Student: Which surface does this 92-residue minibinder cover? Its target is a bacterial pyridoxamine 5'-phosphate oxidase N-terminal domain-containing protein.

Target: MVTWKDFAAAAPALAEAGRSLLNQFGVGLAFLATVRKDGAPRLHPVCPVLANDRLFVLITPASPKLHDLQRDGRYALQTFPQPKPGSDEFYLAGKAFLVDEAPARAAVLREAKHMADASEIAFELWIDRVMHTRWENVLTPQMRSLHQTWRAPGGADRASRA

Starting binder: GLTPEDADRRFEEARRRAEEEGINPLAAALFFVKQVMKRTPSEAVVRRALELGIREAKKNHPEFPPYILQAFFWAQNPGVDLDLLDEVIAEQ

Backbone model:
């Protein structure tokens, strides 16, 4: 697993597509999947925050997602498609880690640009894999999807969290 | 409780503050929705909040799918009347 920064360094074009699609409506928007206590999936819309080349989500203390991520940090994140044929999609999966240093949490809240309550809990999204979906020949019989995937190298899973 | 007129005032305050700070007004609308829905609002307030949110989102992004806001409303307050949200979206 790697941070967004390391992902962007390894695959800059793919990271730029992801940055654009996460923010395609002028604010970070995506579905977040987490793991419930019983192992079942949970899916909620969230506003991911990309700050200083690091990717975060902010979770209210009352949200069941908080308990999911504290117990099992596995997540998937999927952008909302635009309401048109052949809308690009961007997908990530990996593990979420609590941002427990007060200066770091304050910096994330400041980057949220007043989108978040001061009581919200920040998790950094580390990345195992990414997929960018594009489409060719939209609105023709030859319409097809193209997938570009990226996976964190095994050695990168041991990379510093610095 | 919170009235539709209160919702209008709070939305305009949030939007105005976002403009002053160079923040995308949609971010302010989403934050406003989160705050309103935590208070178990009346159907009139829910309707007005969704109308204002859709209007703001489409101002700069006419392609914005209104059901994104519906998903946020439900996520903040699962007791919200989904038929009401569908009705408001259909009117937009």
């Amino acid at each position: 697993m790697v941070t967004w920064k390391d992902f962007a360094a390894a695959a800059p074009a793919l990271a730029e597509a992801g940055r654009s699609l996460l923010n395609q409506f002028g604010v970070g928007l995506a579905f977040l999947a987490t793991v419930r206590k019983d192992g079942a999936p949970r899916l909620h819309p969230v506003c991911p925050v990309l700050a200083n080349d690091r990717l975060f989500v902010l979770i209210t203390p009352a949200s069941p997602k908080l308990h999911d991520l504290q117990r099992d940090g596995r997540y998937a994140l999927q952008t909302f498609p635009q309401p048109k044929p052949g809308s690009d999609e961007f997908y990530l999966a990996g593990k979420a880690f609590l941002v427990d240093e007060a200066p770091a949490r304050a910096a994330v809240l400041r980057e949220a640009k007043h989108m978040a309550d001061a009581s919200e809990i920040a998790f950094e999204l580390w990345i195992d894999r990414v997929m960018h979906t594009r489409w060719e020949n939209v609105l023709t019989p030859q319409m097809r999807s193209l997938h570009q995937t990226w996976r964190a190298p095994g050695g990168a899973d041991r990379a510093s969290r610095a | 409780g919170l009235t539709p007129e209160d919702a209008d005032r709070r939305f305009e305050e949030a939007r105005r503050r976002a403009e002053e700070e160079g923040i995308n007004p949609l971010a302010a609308a989403l934050f406003f929705v989160k705050q309103v829905m935590k208070r178990t609002p009346s159907e009139a307030v829910v309707r007005r909040a969704l109308e204002l949110g859709i209007r703001e989102a489409k101002k700069n992004h006419p392609e914005f799918p209104p059901y994104i806001l519906q998903a946020f409303f439900w996520a903040q307050n699962p007791g919200v009347d989904l038929d009401l949200l569908d009705e408001v979206i259909a009117e937009q």

Tutor: A surface made mostly of loops. On the target, Phe25, Val27, Leu29 and Phe80 offer nonpolar side chains, as does a stretch running from Pro45 to Cys47. Another loop presents His114, Met115 and the acidic Glu120. The binder meets them with its second and fourth helices and nearby loops. Nothing here has been made or tested, so structures and binding effects alike are predictions.

Student: Take the binder mutation Glu63Tyr. Does this variant bind more tightly than the starting design?

Tutor: No, predicted binding is weaker. Glu63, in a loop, rests against the target's Phe25. Tyrosine only grazes Phe25, Gln82 and Pro83, while the binder's Phe72 loses touch with the target's Leu29 and Val46. The ring seems to add little and unsettle better packing elsewhere. The start remains our working design.

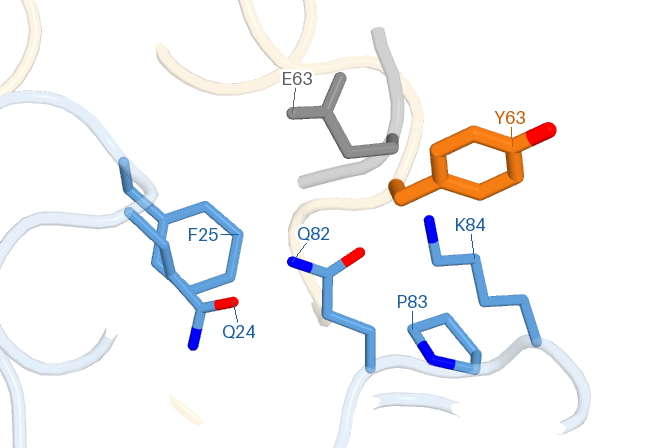
Glu63Tyr near the target's Phe25, Gln82 and Pro83, with the old side chain gray, the new one orange and target residues blue. Throughout, dashed lines are the polar contacts of just the one model drawn; the text counts only contacts that most of the models share.

Student: Is binding gained or reduced with Ile23Phe?

Tutor: Neither; it is predicted to stay about the same. This loop residue lies against the target's Lys113 and His114. Phenylalanine also reaches Met115, and the binder's Phe31 picks up the target's Asp117. The position apparently has room for either hydrophobic side chain, but the extra contact brings no clear benefit, so Ile23 stays.

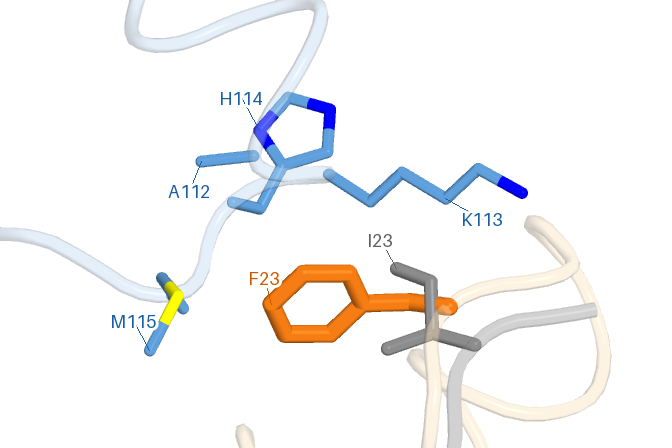
Ile23Phe beside the target's Lys113, His114 and Met115.

Student: Does Ile68Glu raise, lower or preserve binding?

Tutor: It raises predicted binding, and the variant becomes the working design. Ile68, in the fourth helix, touches the target's Phe25, Leu29 and Phe80; glutamate keeps only Phe25. The binder shifts, bringing its Ala71 against Leu29 and Phe80 and its Lys38 against the target's Asp117, while its Asn24 loses a hydrogen bond to the Gly26 backbone. A charge is an odd match for this oily patch, so the gain may come from the repositioning.

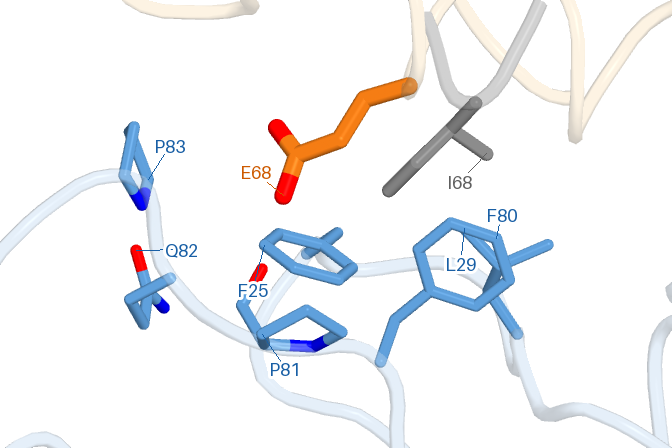
Ile68Glu among the target's Phe25, Leu29 and Phe80.

Student: With Lys38Arg and Phe64Leu together, is binding tighter than in the working design?

Tutor: Yes, it is modelled as tighter, and both mutations carry forward. Arg38, in the second helix, keeps lysine's salt bridge to the target's Asp117. Leu64, in a loop, meets the target's Phe25 as phenylalanine does. Around it, the binder's His61 and Glu63 now touch Phe25, and Asn24 hydrogen-bonds to that residue's backbone. This variant alone can't tell us which mutation matters.

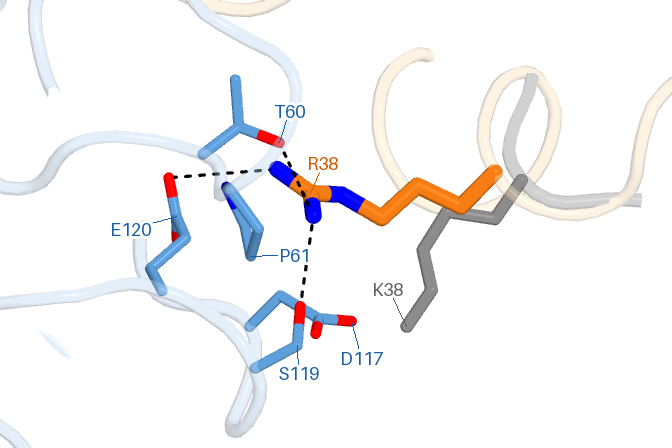
Lys38Arg near the target's Asp117, Ser119 and Glu120.

Student: Do Leu30Ile and Glu68Lys together gain or reduce binding?

Tutor: They reduce it in the prediction, so neither is kept. At position 30, in the second helix, both residues touch the target's Met115. In the working design, Glu68 now lies against the target's Phe25, Leu29 and Phe80 and hydrogen-bonds to Gln82. Lysine bonds to Gln24 and Gln82 but leaves both aromatic rings, and the binder's Phe72 loses Phe25 and Cys47. Lost nonpolar packing is a plausible cause, though either mutation could be responsible.

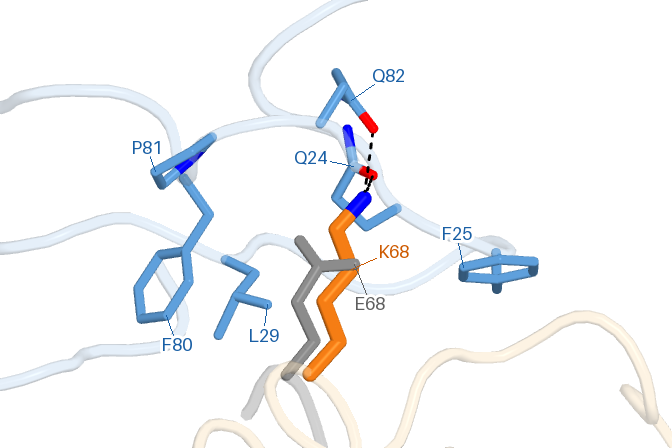
Glu68Lys near the target's Gln24, Phe25, Leu29, Phe80 and Gln82.

Student: What does Leu64Phe do: raise, lower or preserve binding?

Tutor: It lowers computed binding. Phenylalanine still meets the target's Phe25, but the binder's Asn24, His61 and Glu63 lose their contacts with that residue. Since Arg38 is still present, this isolates a benefit from Leu64, which we keep. The smaller side chain perhaps fits more comfortably against the target's ring.

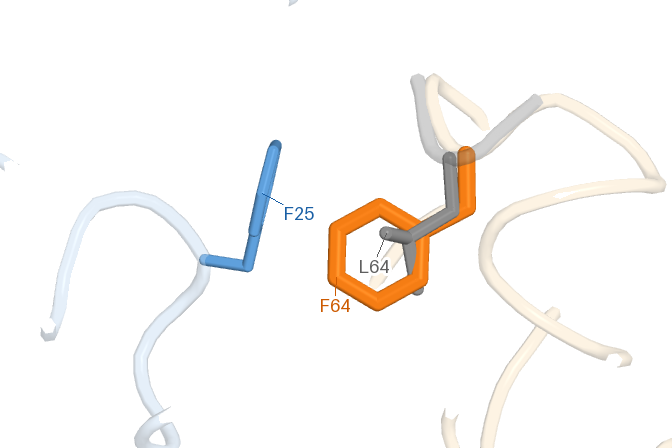
Leu64Phe next to the target's Phe25.

Student: Does the Leu30Lys variant bind more tightly?

Tutor: No, it is predicted to be far weaker, and Leu30 stays. Leucine lies against the target's Met115, whereas with lysine the binder has no reliable placement, so there are no new contacts to read. Burying a charge beside methionine would be costly, which may be the reason.

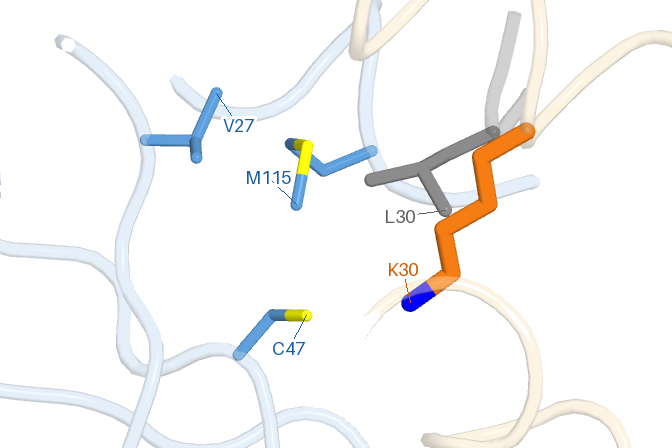
Leu30Lys near the target's Val27, Cys47 and Met115.

Student: Is binding gained or reduced with Lys34Arg?

Tutor: Reduced, by prediction. Lys34, in the second helix, forms a salt bridge with the target's Glu120 and a hydrogen bond to the Met115 backbone. Arginine keeps the bridge but loses the backbone bond, and the binder's Arg38 no longer nestles against the target's Asp117. The charge is unchanged, so lysine's more compact tip probably suits the spot better. We keep it.

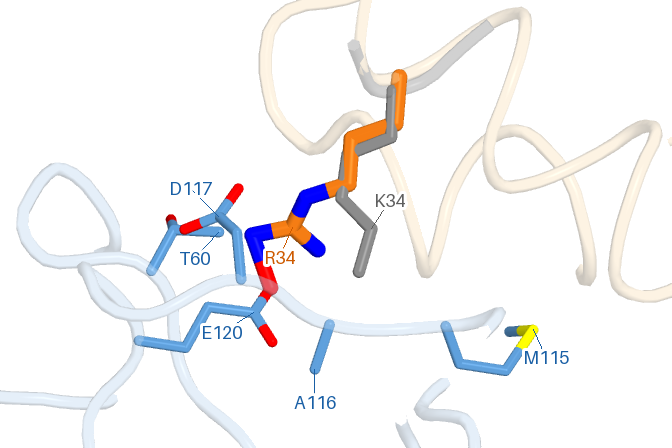
Lys34Arg near the target's Met115, Asp117 and Glu120.

Student: Would Ala75Lys raise, lower or preserve binding?

Tutor: It lowers predicted binding sharply and is dropped. Ala75, in the fourth helix, sits against the target's Pro45 and Val46. With lysine, no dependable arrangement of the complex emerges. A methyl group in close contact with a nonpolar strand likely leaves no room for a long, charged replacement.

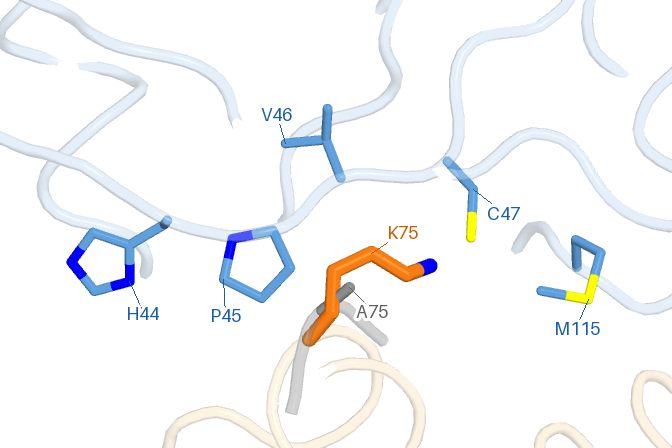
Ala75Lys by the target's His44, Pro45, Val46 and Cys47.

Student: Is the Ala27Asn variant a tighter binder than the working design?

Tutor: No, it is expected to be weaker, so Ala27 stays. This second-helix residue touches the target's His114 and Met115. Asparagine keeps both and adds a hydrogen bond to the Met115 backbone, but the binder's Leu30 and Gln76 lose contact with Met115. The new bond apparently fails to repay the packing it displaces.

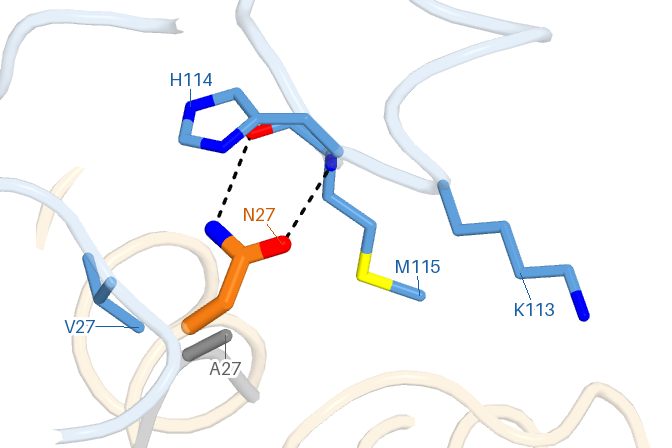
Ala27Asn beside the target's His114 and Met115.

Student: With Pro78Phe, is binding gained or reduced?

Tutor: Greatly reduced in the prediction, and the mutation is set aside. Pro78, in the loop after the fourth helix, rests against the target's His44 and Thr60. The phenylalanine variant has no trustworthy bound position. The ring may be too bulky, or the loop may need proline's rigidity; we can't separate those explanations.

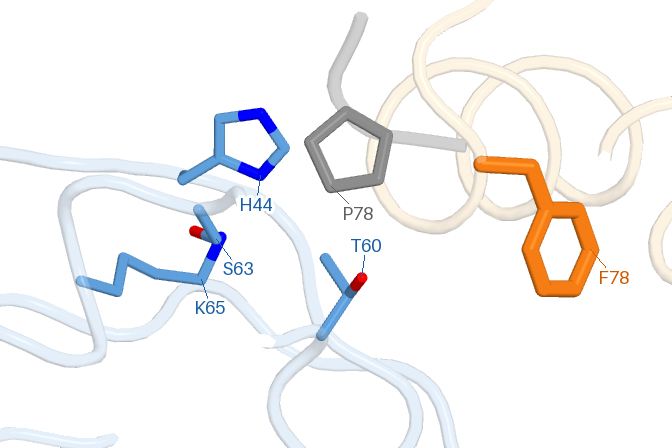
Pro78Phe, with the variant laid onto the earlier design's pose, near the target's His44, Thr60, Ser63 and Lys65.

Student: Tell me whether Gln76Ala raises, lowers or preserves binding.

Tutor: It lowers modelled binding. From the fourth helix, Gln76 reaches the target's Cys47 and Met115, while alanine makes no consistent contact. Glutamine is polar, but its length seems to fill useful space between those sulfur-containing side chains, so it remains.

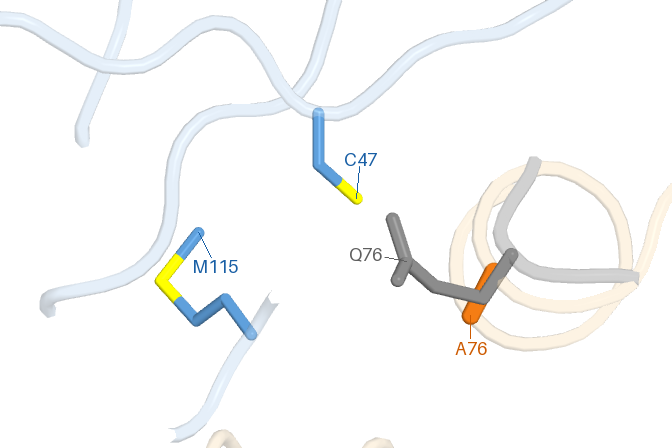
Gln76Ala near the target's Cys47 and Met115.

Student: Does Phe31His give tighter binding?

Tutor: No, predicted binding is essentially unchanged. Phe31, in the second helix, spans the target's His114, Met115 and Ala116. The smaller, more polar histidine retains only His114, while the binder's Tyr67 gains the target's Pro81. That may compensate, or the broader contact may matter less than it appears to. Phe31 stays.

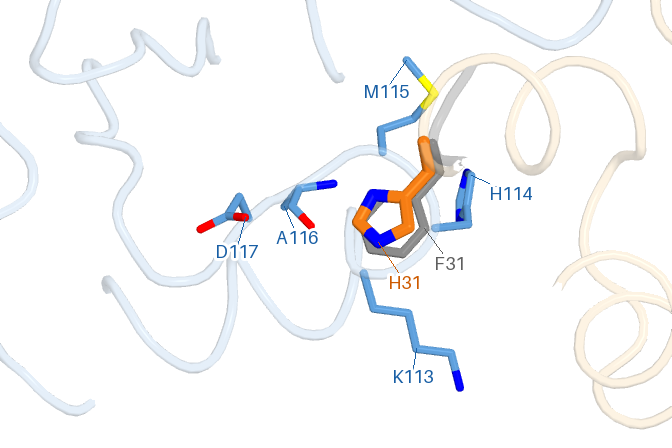
Phe31His against the target's loop from Lys113 to Asp117.

Student: Is binding gained or reduced with Glu68Ile?

Tutor: Gained, according to the prediction, and this becomes the working design. Isoleucine gives up glutamate's hydrogen bond to the target's Gln82 but covers the same Phe25, Leu29 and Phe80 without a charge, which plausibly suits them better. The binder's Tyr67 gains the target's Pro81 and Pro83, and Asn24 switches its backbone bond from Phe25 to Gly26.

This reverses an earlier winning mutation, but Arg38 and Leu64 are now present, so the preference seems to depend on context. The binder's His61 and Glu63 also let go of Phe25, as they do with Leu64Phe, so those contacts alone can't explain either outcome.

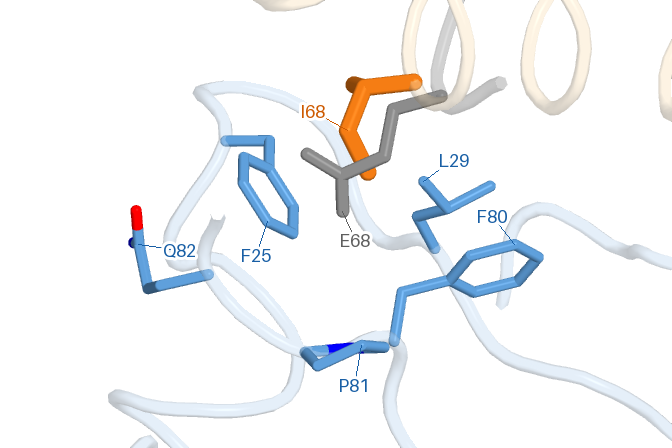
Glu68Ile among the target's Phe25, Leu29, Phe80 and Gln82.

Student: Does Ile68Tyr raise, lower or preserve binding?

Tutor: It lowers it in the model, and Ile68 stays. Tyrosine keeps the target's Phe25, Leu29 and Phe80 and reaches Pro81, hydrogen-bonding to its backbone. However, the binder's Asn24 loses its bond to Gly26, and Tyr67 loses Pro83. The large ring may gain its reach by nudging other residues out of place.

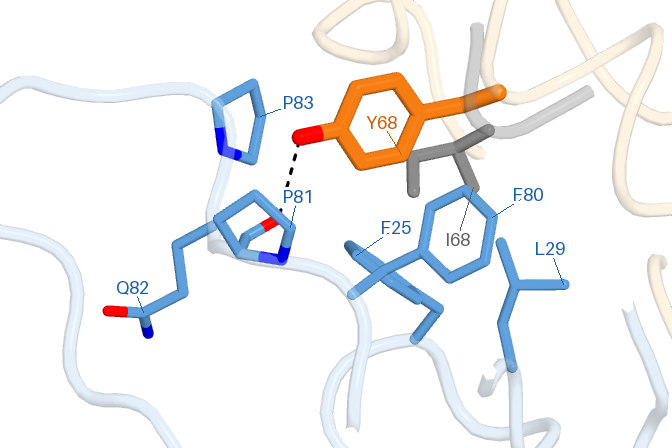
Ile68Tyr near the target's Phe25, Leu29, Phe80 and Pro81.

Student: Does the Arg38Phe variant bind more tightly than the working design?

Tutor: No, computed binding is about the same. Phenylalanine gives up the salt bridge to the target's Asp117, but still lies against that residue and also touches Thr60. Packing may substitute for the charge pair, or the bridge may contribute little. Arg38 is retained.

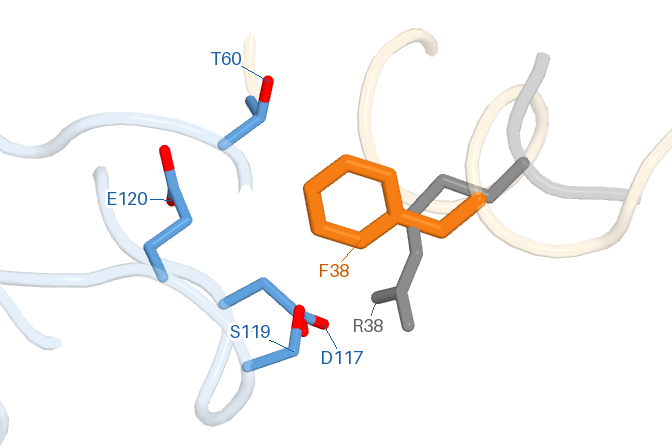
Arg38Phe near the target's Thr60 and Asp117.

Student: And is binding gained or reduced with Ala71Ile?

Tutor: Predicted binding is reduced, so Ala71 stays. From the fourth helix, alanine touches the target's Leu29 and Phe80. Isoleucine adds Pro45, but the binder's Ile68 loses Phe80 and Tyr67 loses Pro81. The branched side chain probably props the helix away from a surface that already fits closely.

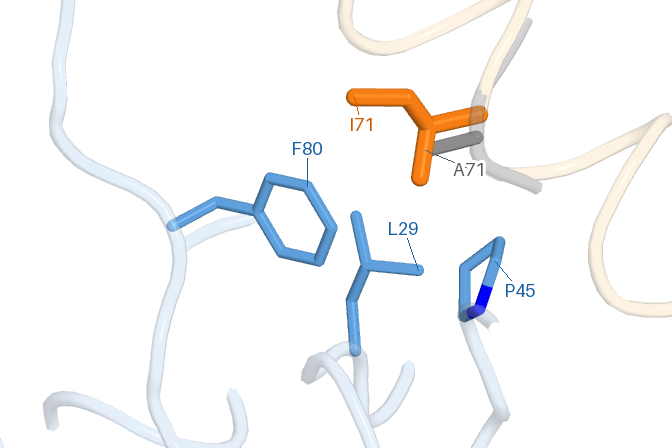
Ala71Ile among the target's Leu29, Pro45 and Phe80.

Student: Which design comes out best overall?

Tutor: The one carrying Lys38Arg and Phe64Leu, with position 68 back at isoleucine. It is predicted to bind far better than the start, and its interface is modelled with confidence.

Final binder: GLTPEDADRRFEEARRRAEEEGINPLAAALFFVKQVMRRTPSEAVVRRALELGIREAKKNHPELPPYILQAFFWAQNPGVDLDLLDEVIAEQ

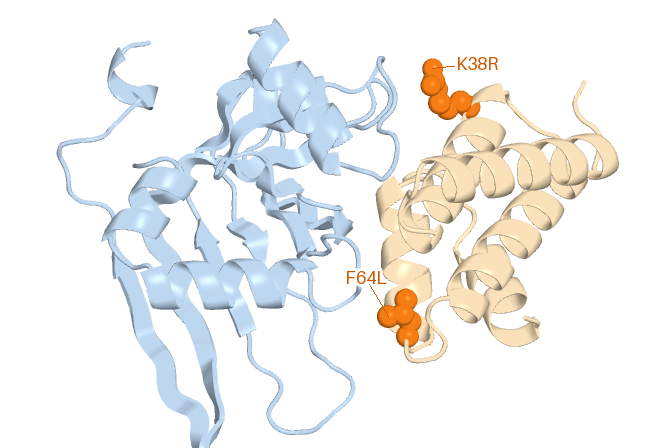
The whole final complex, with the target pale blue, the binder pale orange and the side chains that differ from the start as orange spheres.

Student: So what does this target want from a binder?

Tutor: The predictions favor a close, largely nonpolar fit along the binder's fourth helix and adjoining loops. Leu64 meets the target's Phe25, while Ile68, in this final setting, and Phe72 cover the patch around Phe25 and Leu29. Ala71 and Ala75 appear to need small side chains, Gln76 needs its reach toward the target's Cys47, and proline suits position 78. The binder's Tyr67 and Trp74 also hydrogen-bond to the target, at the Pro81 backbone and His44 respectively, though neither they nor Phe72 are varied here.

On the second helix, the predictions favor a small residue at 27, leucine at 30 and lysine at 34, facing the target's Glu120. Binder positions 23, 31 and 38 are more forgiving of the replacements tried.

Above all, they argue against lysine at 30 or 75 and phenylalanine at 78. They also disfavor aromatic rings at 63, 64 and 68, and any extra bulk or hydrogen bond that comes at the expense of neighboring contacts.